A lone histidine sits in a loop of this binding site, beside a hydrophobic patch with acidic side chains around it. It belongs to the target, an MmcQ/YjbR family DNA-binding protein from Pseudonocardiaceae.

The target sequence is MSSAEEGGASVDARLMDLMDRGYKFLHPRDGEGRVVAVVGIRAHGSVIDVLRLDAEDDVVAFRVPGDESNVLEPRKMLWRCRGEAHEVLDELLSLADDYLNADGTPVKGCWVPGEGGRAKWLAPAR

The starting design, a 93-residue minibinder, is QDERLKEAIKKLEEALKGYSPDLVRILKKVLRKEKDEDFEEAIEELILELEKLLNSNLSPKIKKLIYMVLFLAFIFLRRRRRRRRRRRRRRRQ

The predicted pose of the binder on its target:
Amino acid sequence: MSSAEEGGASVDARLMDLMDRGYKFLHPRDGEGRVVAVVGIRAHGSVIDVLRLDAEDDVVAFRVPGDESNVLEPRKMLWRCRGEAHEVLDELLSLADDYLNADGTPVKGCWVPGEGGRAKWLAPAR
Amino acid sequence: QDERLKEAIKKLEEALKGYSPDLVRILKKVLRKEKDEDFEEAIEELILELEKLLNSNLSPKIKKLIYMVLFLAFIFLRRRRRRRRRRRRRRRQ
Repeated sequence: MSSAEEGGASVDARLMDLMDRGYKFLHPRDGEGRVVAVVGIRAHGSVIDVLRLDAEDDVVAFRVPGDESNVLEPRKMLWRCRGEAHEVLDELLSLADDYLNADGTPVKGCWVPGEGGRAKWLAPAR
Repeated sequence: QDERLKEAIKKLEEALKGYSPDLVRILKKVLRKEKDEDFEEAIEELILELEKLLNSNLSPKIKKLIYMVLFLAFIFLRRRRRRRRRRRRRRRQ
């Protein structure tokens, strides 16, 4: 098999891992009805993780607070990664069920909105 | 790349033989198309039909096969569209 096919198979395995985590996938269309992206979404805990793939070399993933009204145009972003599919999928799969700050540096936890407007500490599940 | 899509389609075809003869015919159409224009049309049709199928109650295994085919189909469709857009951008520059 060629290197391109082997790299593609690695992306396929990562996508299967995302599906096993409960990601749902959407296929937005333009005004002419043509599919323009693949969008994966997983809401868990108090956050929503989003993957947007416009092309195999134009992929972004981010985590937003669970109270975002439009996850595709978020007002607050807790974590972000951009790059090629294999890079972004690796980073996304490595992201614990906890928060990362906007500069991509891992955090040991973060305060998130809780019930009744109270903040609660969300620690990594390591 | 085309082989990965063909393999994914064949797996989905086998899983769907008892479910949707019409969809199996569409999958076989995609497997036979090789020209860019015919391939793009067949892929767009496939994406549409698989999206409709995702609205039904499916086993997790079949759902994962559908998502994989949709992802690969989009990748190949996007590659062909980008070649055309890059040529348009060069003409504008």

Every structure and binding effect described here is predicted by computation, not measured.

The binder lays its fourth helix across the patch, which includes the target's Leu15, Met19, Phe25, Val38 and Leu53. Its third helix meets the target loop carrying that histidine, His27, along with Arg29, while its first helix reaches the target's Gly8 and Asp12. Each mutant is made from and compared with the baseline, the best design so far.

In the L70F variant, the predicted interaction with the target is weakened. The binder's Leu70, in the fourth helix, rests against the target's His27, and phenylalanine does the same. The ring finds no new partner and may simply fit less comfortably, so leucine stays.

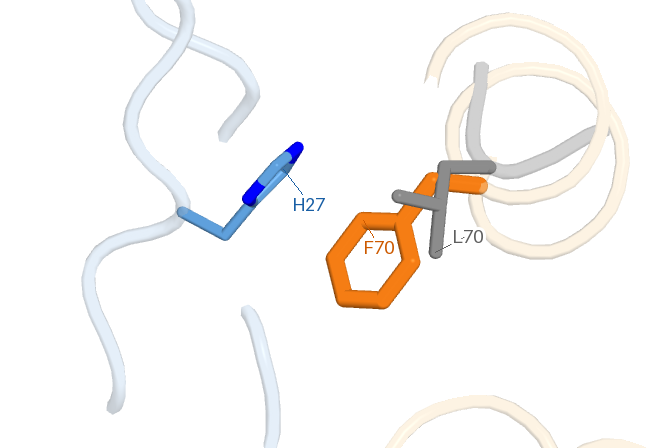
L70F beside the target's His27, with the old side chain in gray, the new one in orange and the target in blue. Dashes in these pictures mark polar contacts in a single prediction; the text follows the consensus of the predictions, so the two can differ.

The R4M form of the binder is expected to grip the target less tightly. In the binder's first helix, Arg4 lies against the target's Gly8, hydrogen-bonds to its backbone and forms a salt bridge with the target's Asp12. Methionine can make neither polar interaction and only grazes that aspartate. A new contact between binder Met68 and target Leu15 apparently cannot compensate.

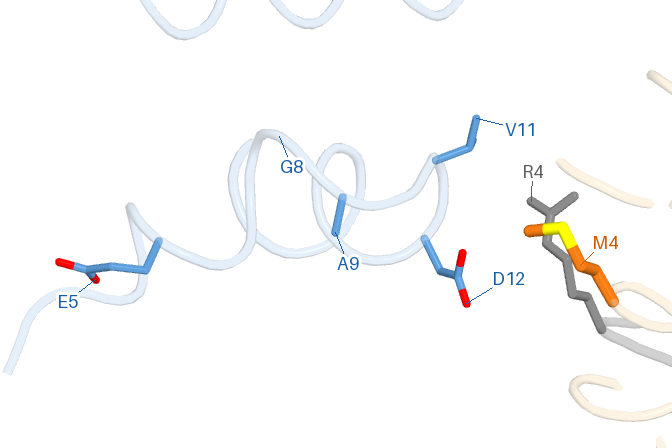
R4M near the target's Gly8, Val11 and Asp12.

Let's talk about E44R. It leaves predicted binding about the same. The binder's third helix loses the salt bridge from Glu44 to target Arg29, and the arginine finds no lasting partner. Binder Ile47 also parts from target Val35. These contacts seem dispensable, but nothing is gained and the baseline stands.

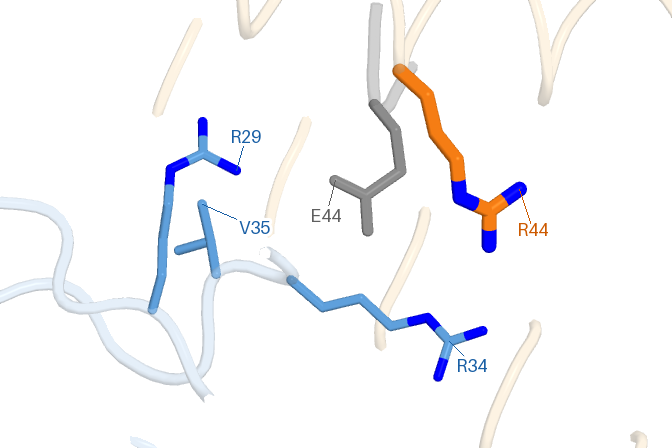
E44R with the target's Arg29, Arg34 and Val35.

In the P60H variant, the modelled interaction is strengthened. The binder's Pro60, early in the fourth helix, has no stable contact with the target, whereas histidine brushes the target's Met19 and Asp20. A polar ring could suit that acidic edge, though such light contact hardly explains the gain. Meanwhile, binder Glu44 and Ile47 let go of target Arg29 and Val35, respectively. P60H joins the baseline.

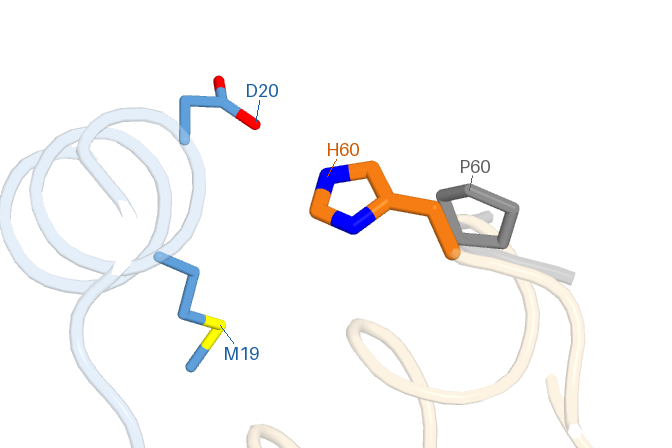
P60H beside the target's Met19 and Asp20.

The M68I form is predicted to hold the target less tightly. The binder's Met68, in the fourth helix, lies against the target's Asp12 and Met16. Isoleucine keeps both and adds the target's Met19, so the contacts alone do not explain the loss. Perhaps a branched side chain adapts less well than flexible methionine, which is retained.

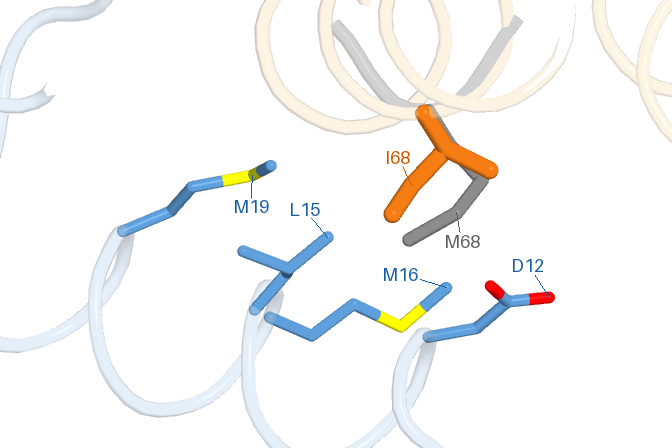
M68I among the target's Asp12, Leu15, Met16 and Met19.

Consider R4M again, now alongside P60H. It greatly hurts predicted binding. Methionine only skims the target's Gly8 and Asp12, where arginine supplies a backbone hydrogen bond and a salt bridge. Losing these is again the likely cost, though the contacts do not reveal why it is larger here.

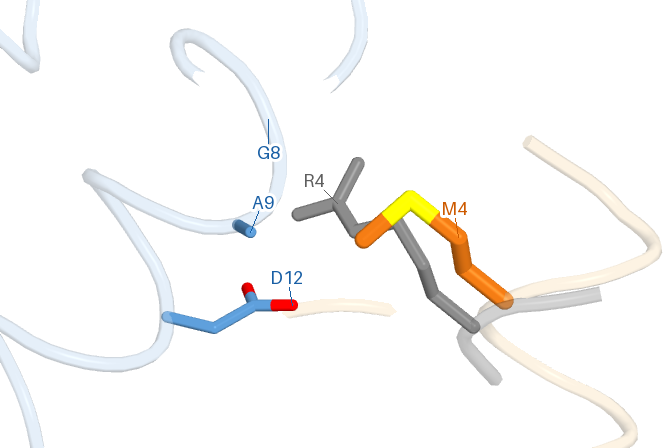
R4M near the target's Gly8, Ala9 and Asp12.

In the F71V variant, the computed interaction is weakened. From the fourth helix, the binder's Phe71 nestles against the target's Val11, Leu15 and Leu53. Valine keeps only Leu15 of these and picks up the target's Phe25, probably leaving the patch underfilled. Binder Glu44 regains its salt bridge and binder Ile47 meets target His27 and Val35, but the mutant is still set aside.

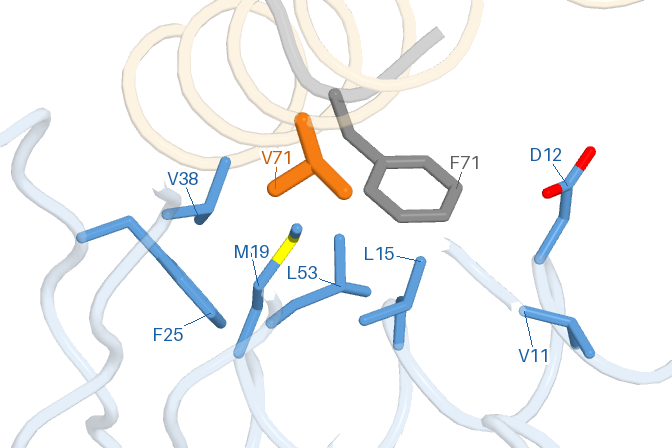
F71V amid the target's Val11, Leu15, Phe25 and Leu53.

The F74I form is expected to grip the target about as tightly as the baseline. One turn along the helix, the binder's Phe74 covers the target's Val35 through Val38, plus Leu53 and Asp54. Isoleucine reaches a smaller area, the target's His27, Val35 and Val38. Its neighbours may make up the difference: binder Ile75 now touches target Ala55, and binder Arg78 leans on target Val36 and hydrogen-bonds to its backbone. The baseline keeps phenylalanine.

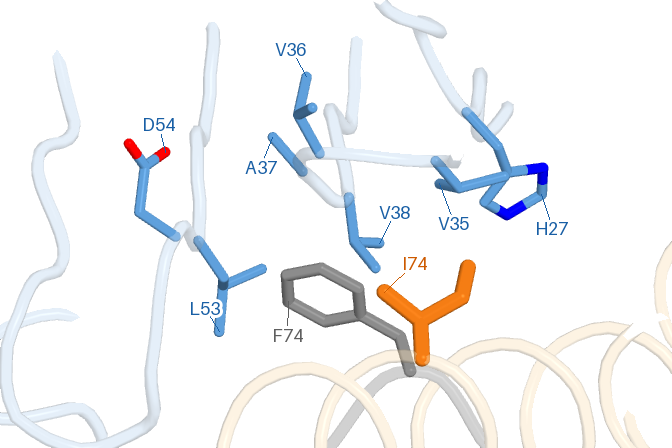
F74I with the target's His27, Val35, Val38 and Leu53.

Let's turn to F74K. It severely hurts predicted binding. No reliable bound arrangement emerges, so the lysine's contacts cannot be described. The likely problem is putting a charge among the target valines and leucine that phenylalanine covers, since a charged group pays heavily for leaving water.

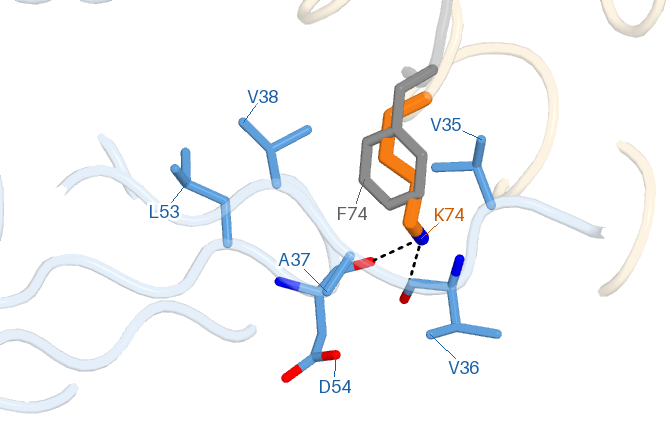
F74K with the target's Val35 through Val38, Leu53 and Asp54.

In the R81A variant, the predicted interaction is essentially preserved. The binder's Arg81, farther along the fourth helix, lies against the target's Arg34, bringing like charges together. Alanine makes no persistent contact, so lost packing and relieved repulsion may cancel. The substitution is not carried forward.

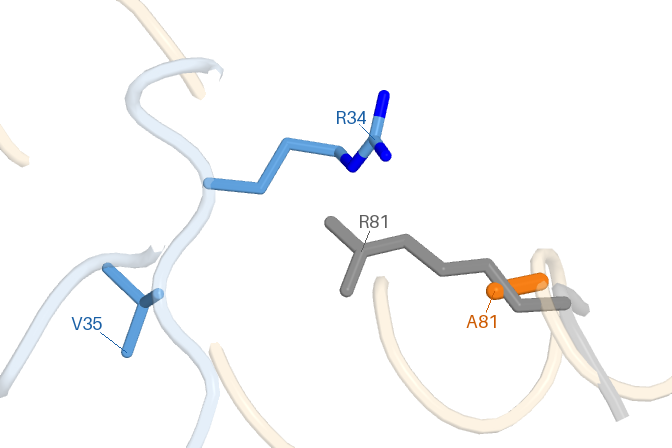
R81A beside the target's Arg34 and Val35.

The Y67H form grips the target less tightly, as modelled. The binder's Tyr67, in the fourth helix, sits on the target's Met19 and Phe25. Histidine touches both as well, but its smaller, more polar ring probably covers these nonpolar side chains less effectively.

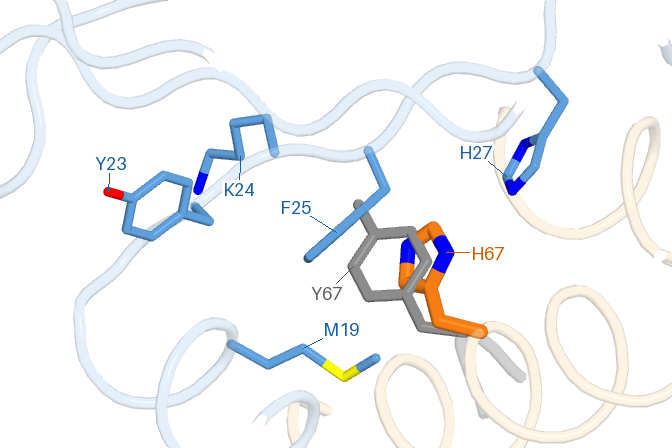
Y67H near the target's Met19, Lys24 and Phe25.

Now take Y67R. It does great harm to predicted binding. Arginine keeps the contact with the target's Met19 but loses the one with its Phe25. Together with the histidine result, this suggests that the surface prefers a large, uncharged aromatic ring. Tyrosine stays.

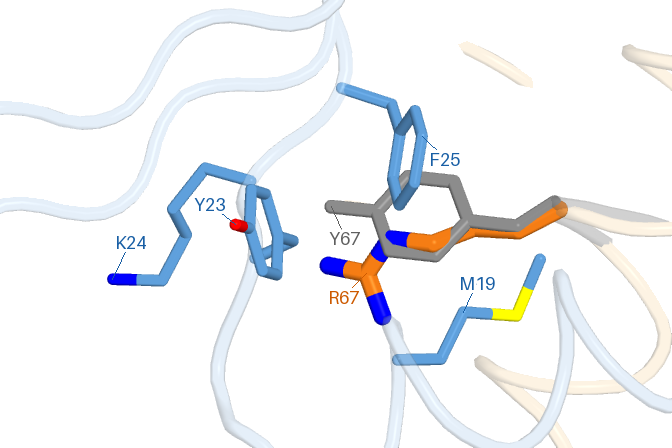
Y67R with the target's Met19, Tyr23, Lys24 and Phe25.

In the R82A variant, the computed interaction is about the same. Alanine removes the salt bridge between Arg82, in the binder's fourth helix, and the target's Asp57, and puts nothing in its place. Charge pairs at an interface's rim often add little because water competes for them, which may apply here. The baseline is unchanged.

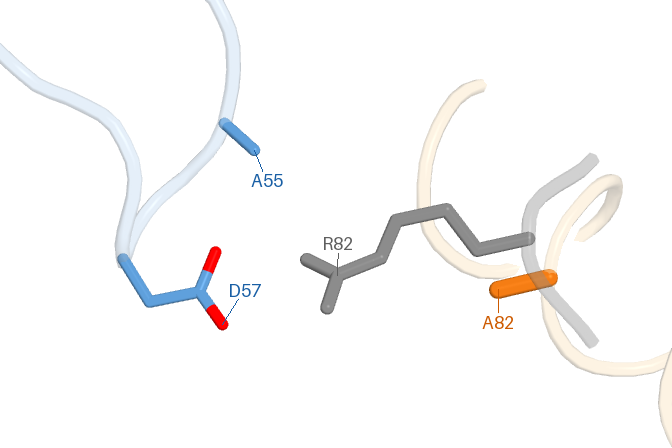
R82A near the target's Ala55 and Asp57.

The F71R form is predicted to hold the target far less tightly. The binder can no longer be placed on the target with any certainty. Phenylalanine's partners, the target's Val11, Leu15 and Leu53, offer nothing to stabilize a charge, which plausibly makes arginine more damaging than the small but nonpolar valine.

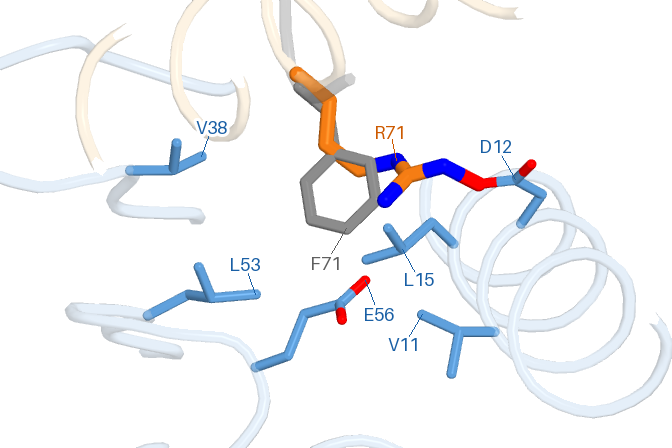
F71R amid the target's Val11, Leu15 and Leu53.

Let's talk about R4Q. It hurts predicted binding. Glutamine is polar, but shorter than arginine and neutral, and it loses the target's Gly8 while making only glancing contact with its Asp12. Binder Arg78 gains a hydrogen bond to the backbone of target Val36, without rescuing the mutant. As with methionine, arginine's charge and reach appear to be missed.

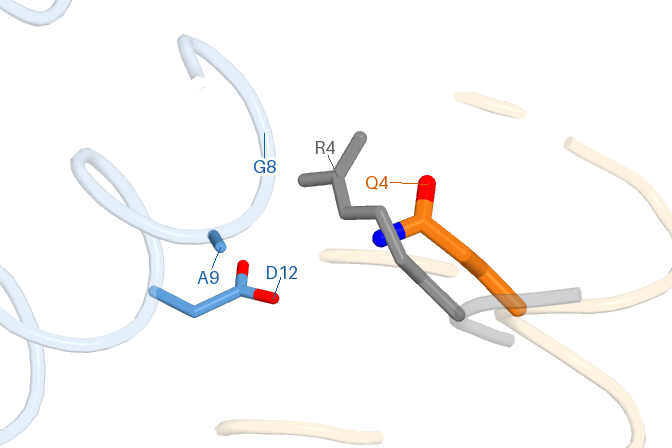
R4Q beside the target's Gly8, Ala9 and Asp12.

In the E51D variant, the predicted interaction is strengthened. In the baseline, Glu51 of the binder's third helix forms a salt bridge with the target's Arg29. Aspartate keeps that bridge and adds a hydrogen bond to the target's His27. Being one methylene shorter seems to place the carboxylate where it can serve both partners. E51D joins P60H in the baseline.

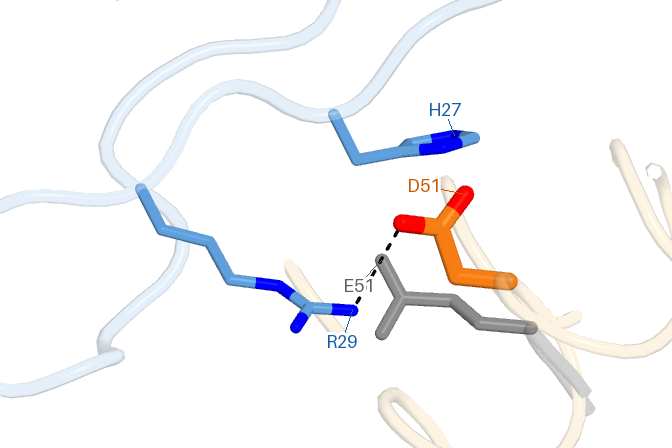
E51D with the target's His27 and Arg29.

The L70F form of this new baseline is expected to grip the target less tightly. Either side chain again meets the target's His27, but other contacts shift. Binder Phe71 gains target Met16 and Phe25, and binder Glu44 gains target Arg34. In exchange, binder Tyr67 loses target Lys24 and its hydrogen bond to the backbone of target Phe25, and binder Met68 leaves target Asp12. The extra bulk may disturb how the helix sits, and leucine is kept.

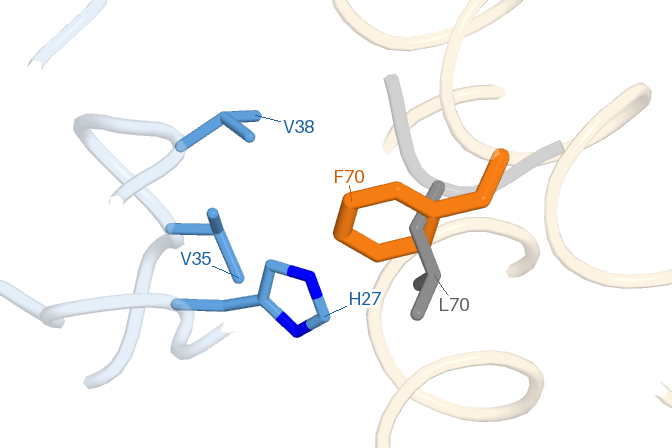
L70F near the target's His27, Val35 and Val38.

The best design overall is P60H/E51D, which is predicted to bind better than the starting design and has a confidently modelled interface. In it, the binder's His60 hydrogen-bonds to the target's Asp20.

Its sequence is QDERLKEAIKKLEEALKGYSPDLVRILKKVLRKEKDEDFEEAIEELILELDKLLNSNLSHKIKKLIYMVLFLAFIFLRRRRRRRRRRRRRRRQ

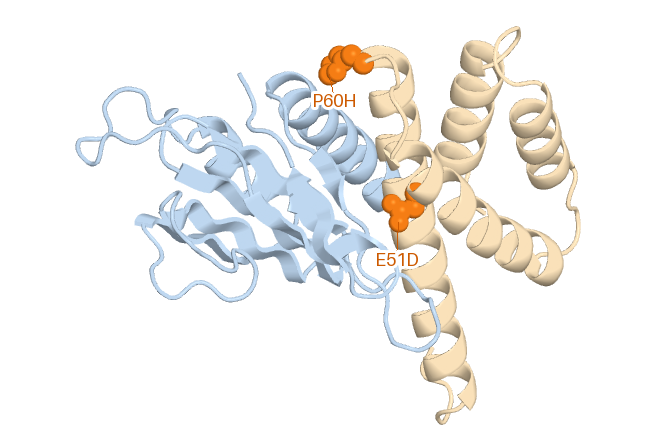
The whole final complex, with the target in pale blue, the binder in pale orange and the P60H/E51D side chains as orange spheres.

For this target, the predictions favor a hydrophobic face on the binder's fourth helix. They prefer large aromatic side chains at binder positions 67 and 71, with tyrosine over the target's Met19 and Phe25, and phenylalanine against its Val11, Leu15 and Leu53. Binder position 74 accepts either phenylalanine or isoleucine, while methionine at 68 and leucine at 70 fare better than the alternatives tried.

Around that face, the predictions favor well-placed polar groups on the binder: arginine at 4 for the target's Gly8 and Asp12, aspartate at 51 for its His27 and Arg29, and histidine at 60 for its Asp20. The charged residues at binder positions 44, 81 and 82 each seem to matter little. The substitutions to avoid, by these predictions, are those that put a positive charge at 67, 71 or 74, shrink the side chain at 67 or 71, bring in isoleucine at 68 or phenylalanine at 70, or remove the charge at 4.